# Designing an antibody against a Robertkochia four-helix bundle

The target is a four-helix bundle protein from Robertkochia, possibly one domain of a longer chain. The site spans two helical stretches and the loop leading into the second.

Target sequence: MNHLEIKSFEFSLNIVKFCKGLATEQKEYIISKQLLKSGTAIGANYREAAYAESRADFIHKMCISQKECNETIYWLDILQRSNDYDEEFQKQLKEEATVLMKLISKTILTAKRNRKAQKI

Starting antibody Fv: VH: QVQLQQPGAELVKPGASVKLSCKASGYTFAVYFMHWVKQRPGRGLEWIGRIFPLTDTTKYNEKFKSKATLTVDKPSSTAYMQLSSLTSEDSAVYYCARRSLRRDSGFDYWGQGTTLTVSS VL: QAVVTQESALTTSPGETVTLTCRSSTGAITTNSRVNWVQEKPDHLFTGLIGGTSNRIPGVPARFSGSLIGDKAALTITGAQTEDEAIYFCALEENGVAVFGGGTKLTVL

Structure prediction before any mutation:
Amino acid sequence: MNHLEIKSFEFSLNIVKFCKGLATEQKEYIISKQLLKSGTAIGANYREAAYAESRADFIHKMCISQKECNETIYWLDILQRSNDYDEEFQKQLKEEATVLMKLISKTILTAKRNRKAQKI
Amino acid sequence: QVQLQQPGAELVKPGASVKLSCKASGYTFAVYFMHWVKQRPGRGLEWIGRIFPLTDTTKYNEKFKSKATLTVDKPSSTAYMQLSSLTSEDSAVYYCARRSLRRDSGFDYWGQGTTLTVSS
Amino acid sequence: QAVVTQESALTTSPGETVTLTCRSSTGAITTNSRVNWVQEKPDHLFTGLIGGTSNRIPGVPARFSGSLIGDKAALTITGAQTEDEAIYFCALEENGVAVFGGGTKLTVL
Repeated sequence: MNHLEIKSFEFSLNIVKFCKGLATEQKEYIISKQLLKSGTAIGANYREAAYAESRADFIHKMCISQKECNETIYWLDILQRSNDYDEEFQKQLKEEATVLMKLISKTILTAKRNRKAQKI
Repeated sequence: QVQLQQPGAELVKPGASVKLSCKASGYTFAVYFMHWVKQRPGRGLEWIGRIFPLTDTTKYNEKFKSKATLTVDKPSSTAYMQLSSLTSEDSAVYYCARRSLRRDSGFDYWGQGTTLTVSS
Repeated sequence: QAVVTQESALTTSPGETVTLTCRSSTGAITTNSRVNWVQEKPDHLFTGLIGGTSNRIPGVPARFSGSLIGDKAALTITGAQTEDEAIYFCALEENGVAVFGGGTKLTVL
């Protein structure tokens, strides 16, 4: 079973619920929109990497997923530091995004090492 | 029409455990804090703790940390509080109360309370 | 550790303005603290009135207002009505921990 696939999909579901609640229940329309896009893009770009045309293309698509994960952490940090919201609500979401960042980064590093080994 | 539904009464024996329920309706359960409060006659209100259902993140009053355990079942929109090692001091009315993510929201909706009687 | 103190009882008349107060044992209540006000009517009917010290919860009558007065928090009822006869609790909220006061019994005669 692929941990990155499962975790990124579960995270996307949580992000959808959270951002919908921010928009409809809390009338926070700006950050919620950005967070929704970046948070769900982590898994979406991971899924695209499964159909990569080469190892270089795989690394590229995984780097996009990595960038989206970093942006997601940024928006969660913005919400955490806002005086308008309780700081505890996003703590586990940020922990989940951090786990995803580590898994994606390790996958990229492994793919780069294997690419080098095969060239010579 | 936000509603928090609690059973009216529970009768339990000393030394046992009980799991009190709070069924929510009329709002997005996952993105509101659920708080639990104890009321004994003439002793005002005591805050027990809170849970954020989306992330299962909890915070407890230190007095209740070894007594109470807060959980949720998101599919049924139900919050639970388990009270362990019951004594007569645990006989009280227990409320659930909702709170949004915003720091200025307050405890806007309350359950009707469950009267817990601990008796041999 | 903190003790939150309220008047035990107050009496007012219909149409009068009454102010309930809430004091912390640990010092002045400031804008860094969040003060919540809750109304209890007979048969354990609890309703939120004020959140974040002064924010009136949607659906709460405009006669209810929250504020800071000196080093205390206050709930003011401008033009009290007979249905306002209830017990009023304040809750001081800091760092995700809440402490409730003992409640004020308001009688409207």

All structures and binding effects here are computed predictions, and none is an experimental measurement. Antibody residues carry H: (heavy chain) or L: (light chain), target residues have no prefix, and numbering runs sequentially along each chain. Each candidate is compared with the parent sequence, the best design so far.

## H:T55I and L:V97T

Problem: What follows from isoleucine in CDR-H2 and threonine in CDR-L3?

Solution: The pair underperforms in silico. H:Thr55 rests against Gln92, while L:Val97 has no stable target contact. The candidate cannot be placed reliably, leaving the cause open.

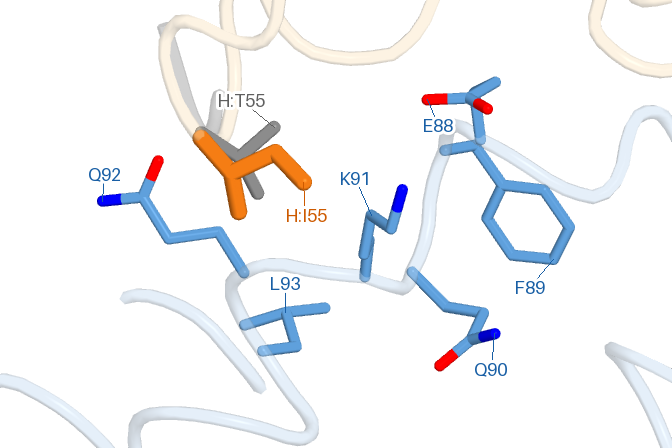
H:T55I overlaid on the parent pose near Gln92 and Leu93, with the old side chain gray, the new one orange and target residues blue. The close-ups each come from a single predicted structure, whose polar contacts are dashed; the text follows the consensus of the predictions, so the two can differ.

## H:L54I

Problem: Does moving a side-chain branch in CDR-H2 matter?

Solution: H:L54I underperforms in silico. H:Leu54 lies against Asn14, Lys17 and Phe18. Isoleucine is similarly hydrophobic, so shape probably matters, although its pose is uncertain.

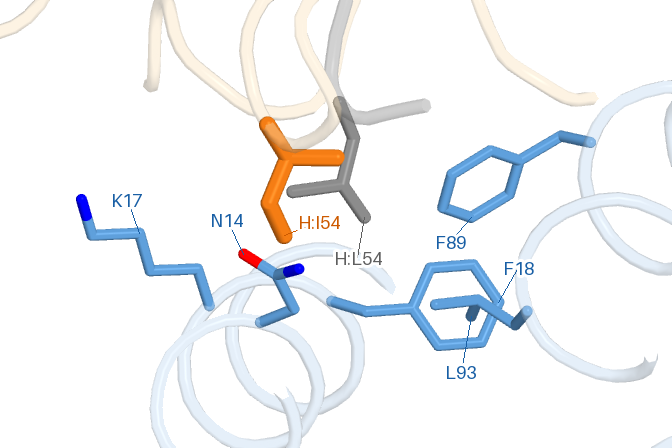
H:L54I beside Asn14, Lys17 and Phe18.

## H:T55D and H:R103H

Problem: How do aspartate in CDR-H2 and histidine in CDR-H3 fare?

Solution: Together they underperform in silico. H:Thr55 touches Gln92, while H:Arg103 hydrogen-bonds along Asn83, Asp84 and Tyr85 and forms a salt bridge with Glu87. A more negative binder may suit this acidic region poorly, but no dependable pose confirms it.

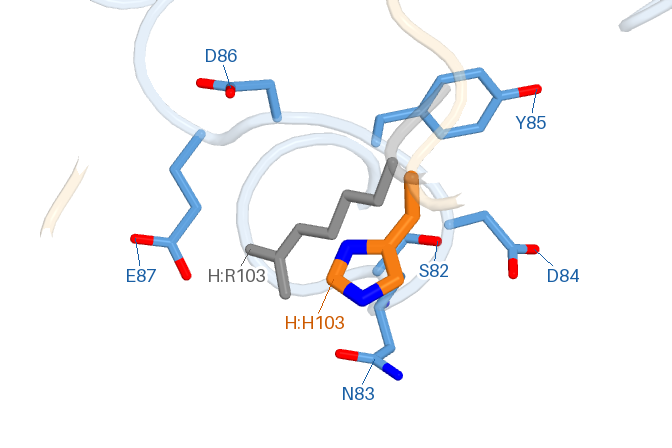
H:R103H overlaid on the parent pose near Asn83, Asp84, Tyr85 and Glu87.

## H:T55V

Problem: What if a methyl replaces this threonine's hydroxyl?

Solution: H:T55V outperforms in silico and joins the parent sequence. Valine keeps the Gln92 contact, and its similar shape with less polarity may suit the surface near Leu93. Elsewhere, H:Leu101 reaches Phe18 and H:Val31 leaves Gly21.

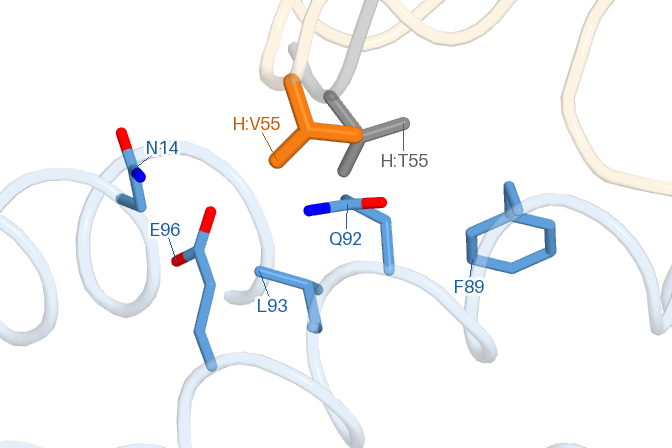
H:T55V beside Gln92 and Leu93.

## H:F33R and H:L54Q

Problem: What happens when hydrophobic residues in CDR-H1 and CDR-H2 turn polar?

Solution: The candidate underperforms in silico by a wide margin. H:Phe33 meets Asp86 and Phe89, and H:Leu54 meets Asn14, Lys17 and Phe18. Losing nonpolar cover for both target phenylalanines is a plausible cause, though the new contacts are unresolved.

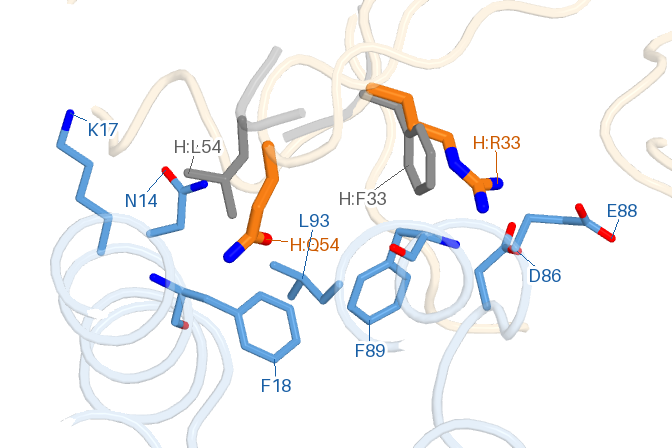
H:F33R and H:L54Q overlaid on the parent pose near Phe18, Asp86 and Phe89.

## H:F33Y and H:L101I

Problem: How does a ring hydroxyl in CDR-H1 combine with isoleucine in CDR-H3?

Solution: This combination outperforms in silico, and both replacements carry forward. H:Tyr33 stays against Asp86 but loses Phe89 in this model. H:Ile101 trades Phe18 for Tyr85, keeping Gln26, Phe89 and a backbone hydrogen bond with Asp86. H:Val31 gains Phe18 and Gly21. The redistributed packing may help, but neither replacement can be credited alone.

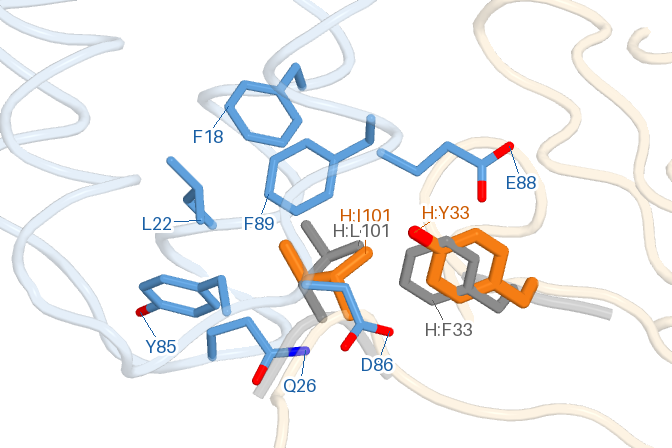
H:F33Y and H:L101I among Gln26, Tyr85, Asp86 and Phe89.

## H:Y33L

Problem: What does leucine do in place of that ring?

Solution: H:Y33L greatly underperforms in silico. Leucine only grazes Asp86, where tyrosine packs, while H:Val31 loses Phe18 and H:Leu54 loses Asn14. A new salt bridge from H:Arg99 to Asp86 does not compensate, suggesting that the ring supports the surrounding fit.

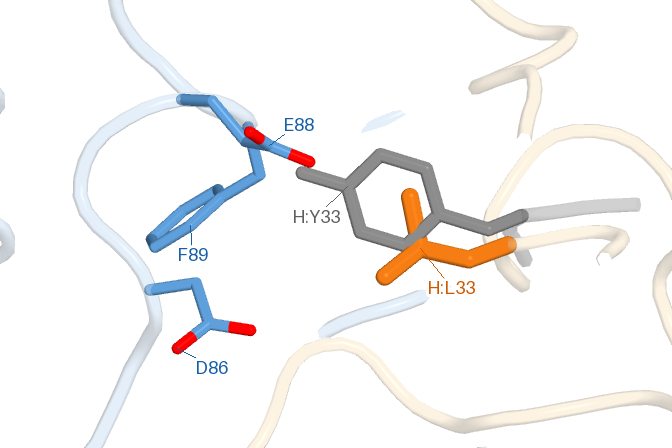
H:Y33L near Asp86, Glu88 and Phe89.

## H:I101R

Problem: How does another arginine fare beside the target's acidic loop?

Solution: In silico, H:I101R underperforms severely. H:Ile101 sits among Gln26, Tyr85 and Phe89, its backbone bonded to Asp86. That largely aromatic setting probably disfavors a long, charged side chain, though no reliable pose emerges.

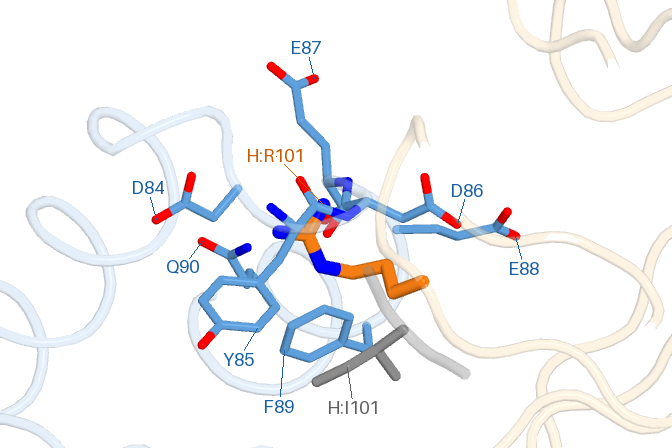
H:I101R overlaid on the parent pose near Tyr85, Asp86 and Phe89.

## H:T28D and H:A30L

Problem: What comes of adding an acid and a larger hydrophobe to CDR-H1?

Solution: The candidate outperforms in silico and becomes the parent sequence. H:Leu30 reaches Lys17, whereas alanine has no steady contact, and lysine's hydrocarbon stem may offer a suitable surface. H:Asp28 keeps threonine's packing and backbone hydrogen bond with Glu25, but loses the side-chain bond and brings like charges together. Elsewhere, H:Val31 gains Glu25, while packing lapses between H:Leu54 and Asn14 and between H:Arg103 and Asp84.

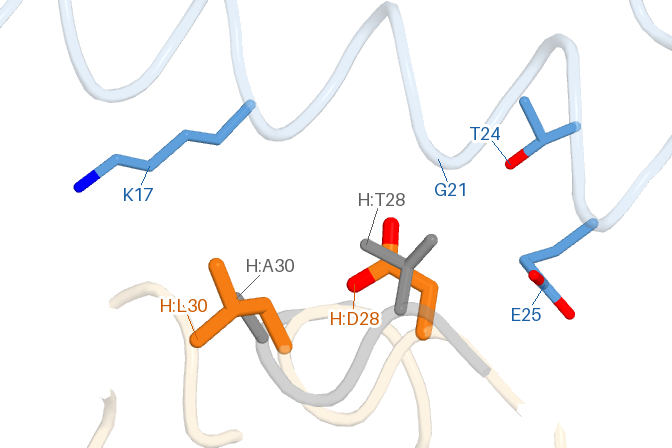
H:T28D and H:A30L near Lys17 and Glu25.

## H:Y27H

Problem: Does a smaller ring at this CDR-H1 position matter?

Solution: H:Y27H roughly matches the parent sequence in silico and is not kept. Either ring merely brushes Glu25, consistent with a peripheral role.

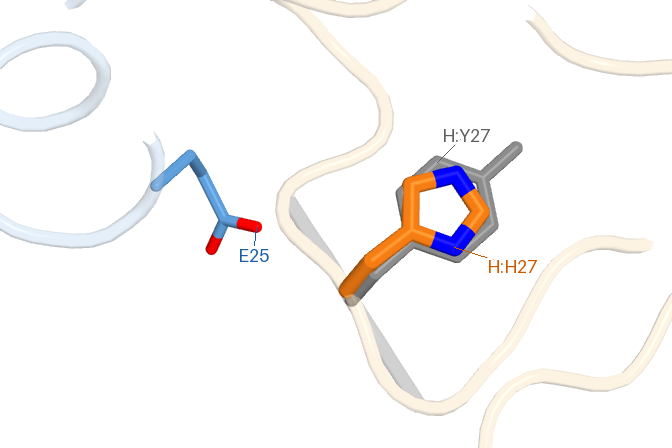
H:Y27H beside Glu25.

## H:R102Y and H:R103Y

Problem: What if two CDR-H3 arginines become tyrosines?

Solution: The double replacement underperforms heavily in silico. H:Arg102 lies against Gln26 and Tyr85, while H:Arg103 touches Asn83 and bonds backbone to backbone with Asp84. Lost positive charge or added ring bulk could be responsible, as the new arrangement is uncertain.

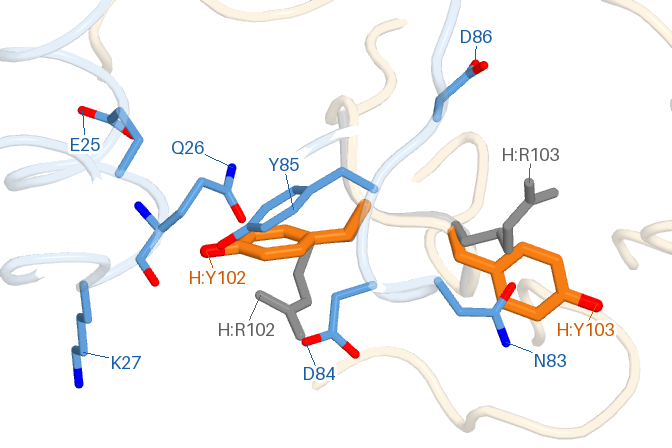
H:R102Y and H:R103Y overlaid on the parent pose near Gln26, Asn83, Asp84 and Tyr85.

## H:S100T and L:R34W

Problem: How do threonine in CDR-H3 and tryptophan in CDR-L1 fare?

Solution: They underperform sharply in silico. H:Thr100, like serine, hardly reaches Gln26. L:Trp34 contacts Asp86 but cannot reproduce arginine's salt bridge with it. That loss is the likelier cause, although it is not tested alone.

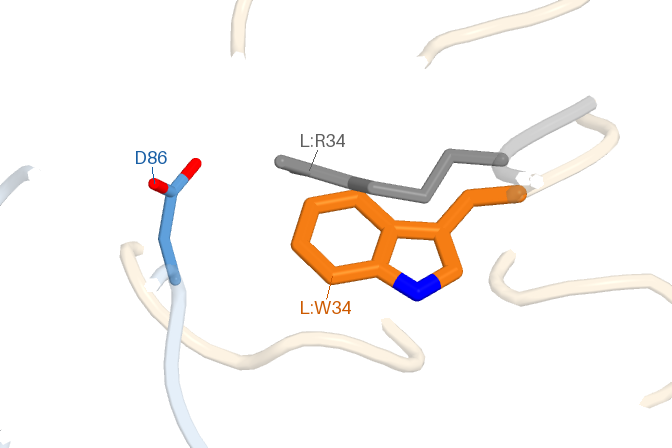
L:R34W beside Asp86.

## H:S100G and H:R103G

Problem: What follows from removing two CDR-H3 side chains?

Solution: This candidate greatly underperforms in silico. H:Gly100 still only skims Gln26, and H:Gly103 keeps the backbone bond with Asp84 but loses the Asn83 contact. Reduced packing, lost charge and a more flexible loop may all contribute.

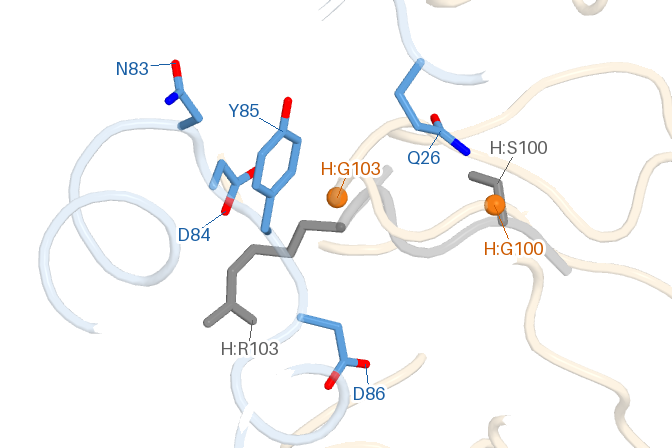
H:S100G and H:R103G near Gln26, Asn83 and Asp84.

## H:F52L

Problem: How does leucine compare with phenylalanine in CDR-H2?

Solution: H:F52L underperforms in silico. Both residues touch Phe89, but leucine offers no ring-to-ring interaction, and H:Val55 loses a contact it now makes with Leu93. The broader aromatic surface appears to fit better.

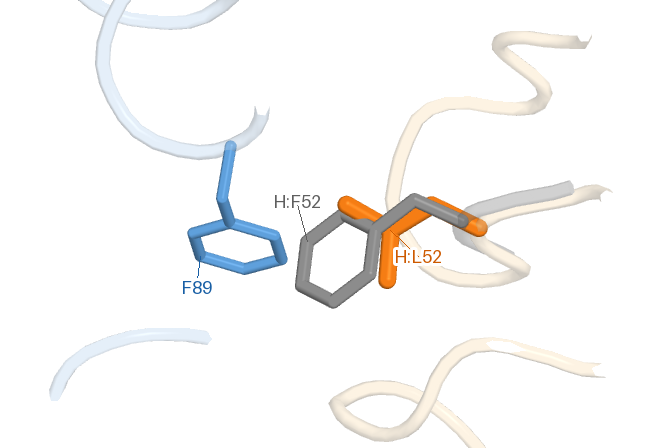
H:F52L beside Phe89.

## H:R50K and H:L54M

Problem: What do two conservative CDR-H2 replacements do together?

Solution: In silico, they underperform by a large margin. H:Arg50 forms a salt bridge with Glu88, and H:Leu54 rests on Lys17 and Phe18. Charge and hydrophobicity are preserved, so geometry is the suspected cause, with no trustworthy pose to confirm it.

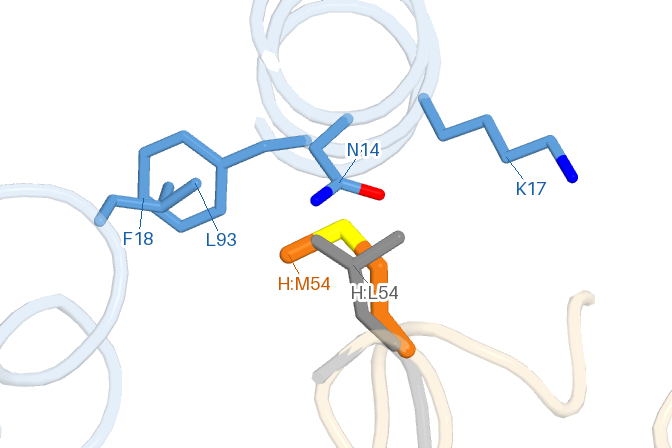
H:L54M near Lys17 and Phe18.

## H:D28T

Problem: What happens when threonine returns opposite Glu25?

Solution: The reversion underperforms in silico. Threonine restores a hydrogen bond to Glu25 and removes the like-charge pairing, while H:Val31 loses its Glu25 contact. Aspartate is therefore preferred in this background, which its own contacts do not explain.

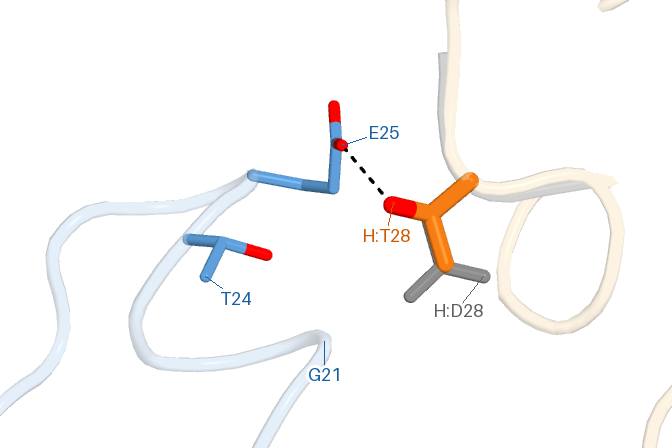
H:D28T near Thr24 and Glu25.

## H:S100H and H:R102N

Problem: How do histidine and asparagine fare in CDR-H3?

Solution: The pair underperforms severely in silico. H:Ser100 scarcely meets Gln26, whereas H:Arg102 leans on Gln26 and Tyr85. Neutral asparagine may be too short, or histidine may crowd the loop, but the pose is too uncertain to tell.

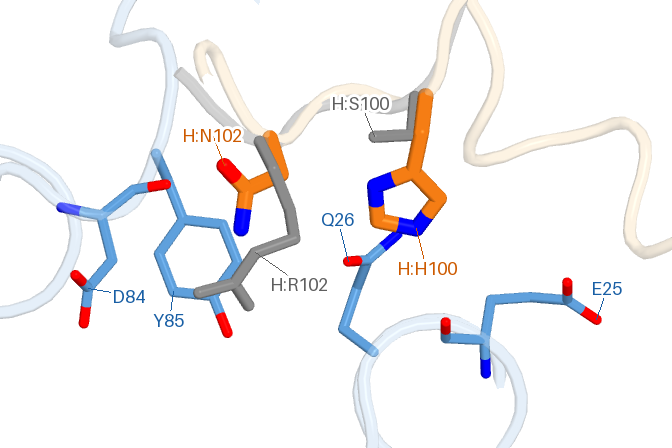
H:S100H and H:R102N overlaid on the parent pose near Gln26 and Tyr85.

## The design with H:T28D, H:A30L, H:F33Y, H:T55V and H:L101I

The best design carries these five replacements. It far outperforms the start in silico, and its interface is predicted with confidence.

Final sequence: VH: QVQLQQPGAELVKPGASVKLSCKASGYDFLVYYMHWVKQRPGRGLEWIGRIFPLVDTTKYNEKFKSKATLTVDKPSSTAYMQLSSLTSEDSAVYYCARRSIRRDSGFDYWGQGTTLTVSS VL: QAVVTQESALTTSPGETVTLTCRSSTGAITTNSRVNWVQEKPDHLFTGLIGGTSNRIPGVPARFSGSLIGDKAALTITGAQTEDEAIYFCALEENGVAVFGGGTKLTVL

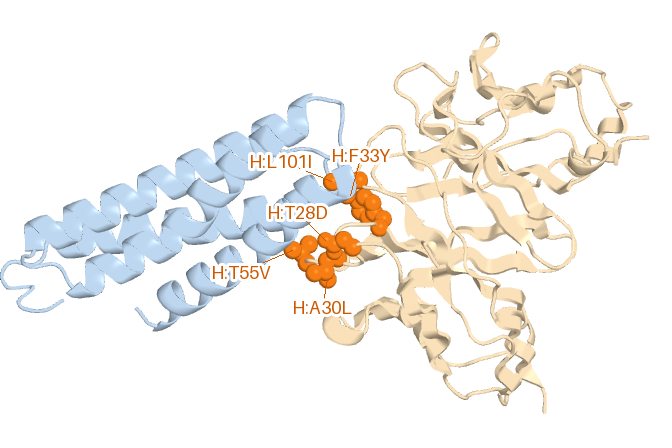
The final complex, with the target pale blue, the binder pale orange and side chains that differ from the start as orange spheres.

## What this target wants from a binder

Along the helices, the predictions favor closely fitted hydrophobic side chains: H:Leu30, H:Val31 and H:Leu54 around Lys17 and Phe18, and compact H:Val55 against Gln92 and Leu93. Around Phe89, they favor H:Ile101 and the rings of H:Phe52 and H:Tyr33. In the final model, that tyrosine touches Phe89 and hydrogen-bonds to its backbone. Glu25 takes hydrogen bonds from H:Tyr32 and the backbone of H:Asp28.

Around the acidic loop, the models favor positive charge. L:Arg34 pairs with Asp86, H:Arg50 and H:Lys59 pair with nearby Glu88, and H:Arg102 and H:Arg103 lie against Tyr85 and Asn83, respectively.

The predictions argue against arginine in place of H:Ile101, leucine in place of H:Tyr33 or H:Phe52, and even isoleucine in place of H:Leu54. Replacing the interface arginines also looks unfavorable, although that evidence comes entirely from paired replacements.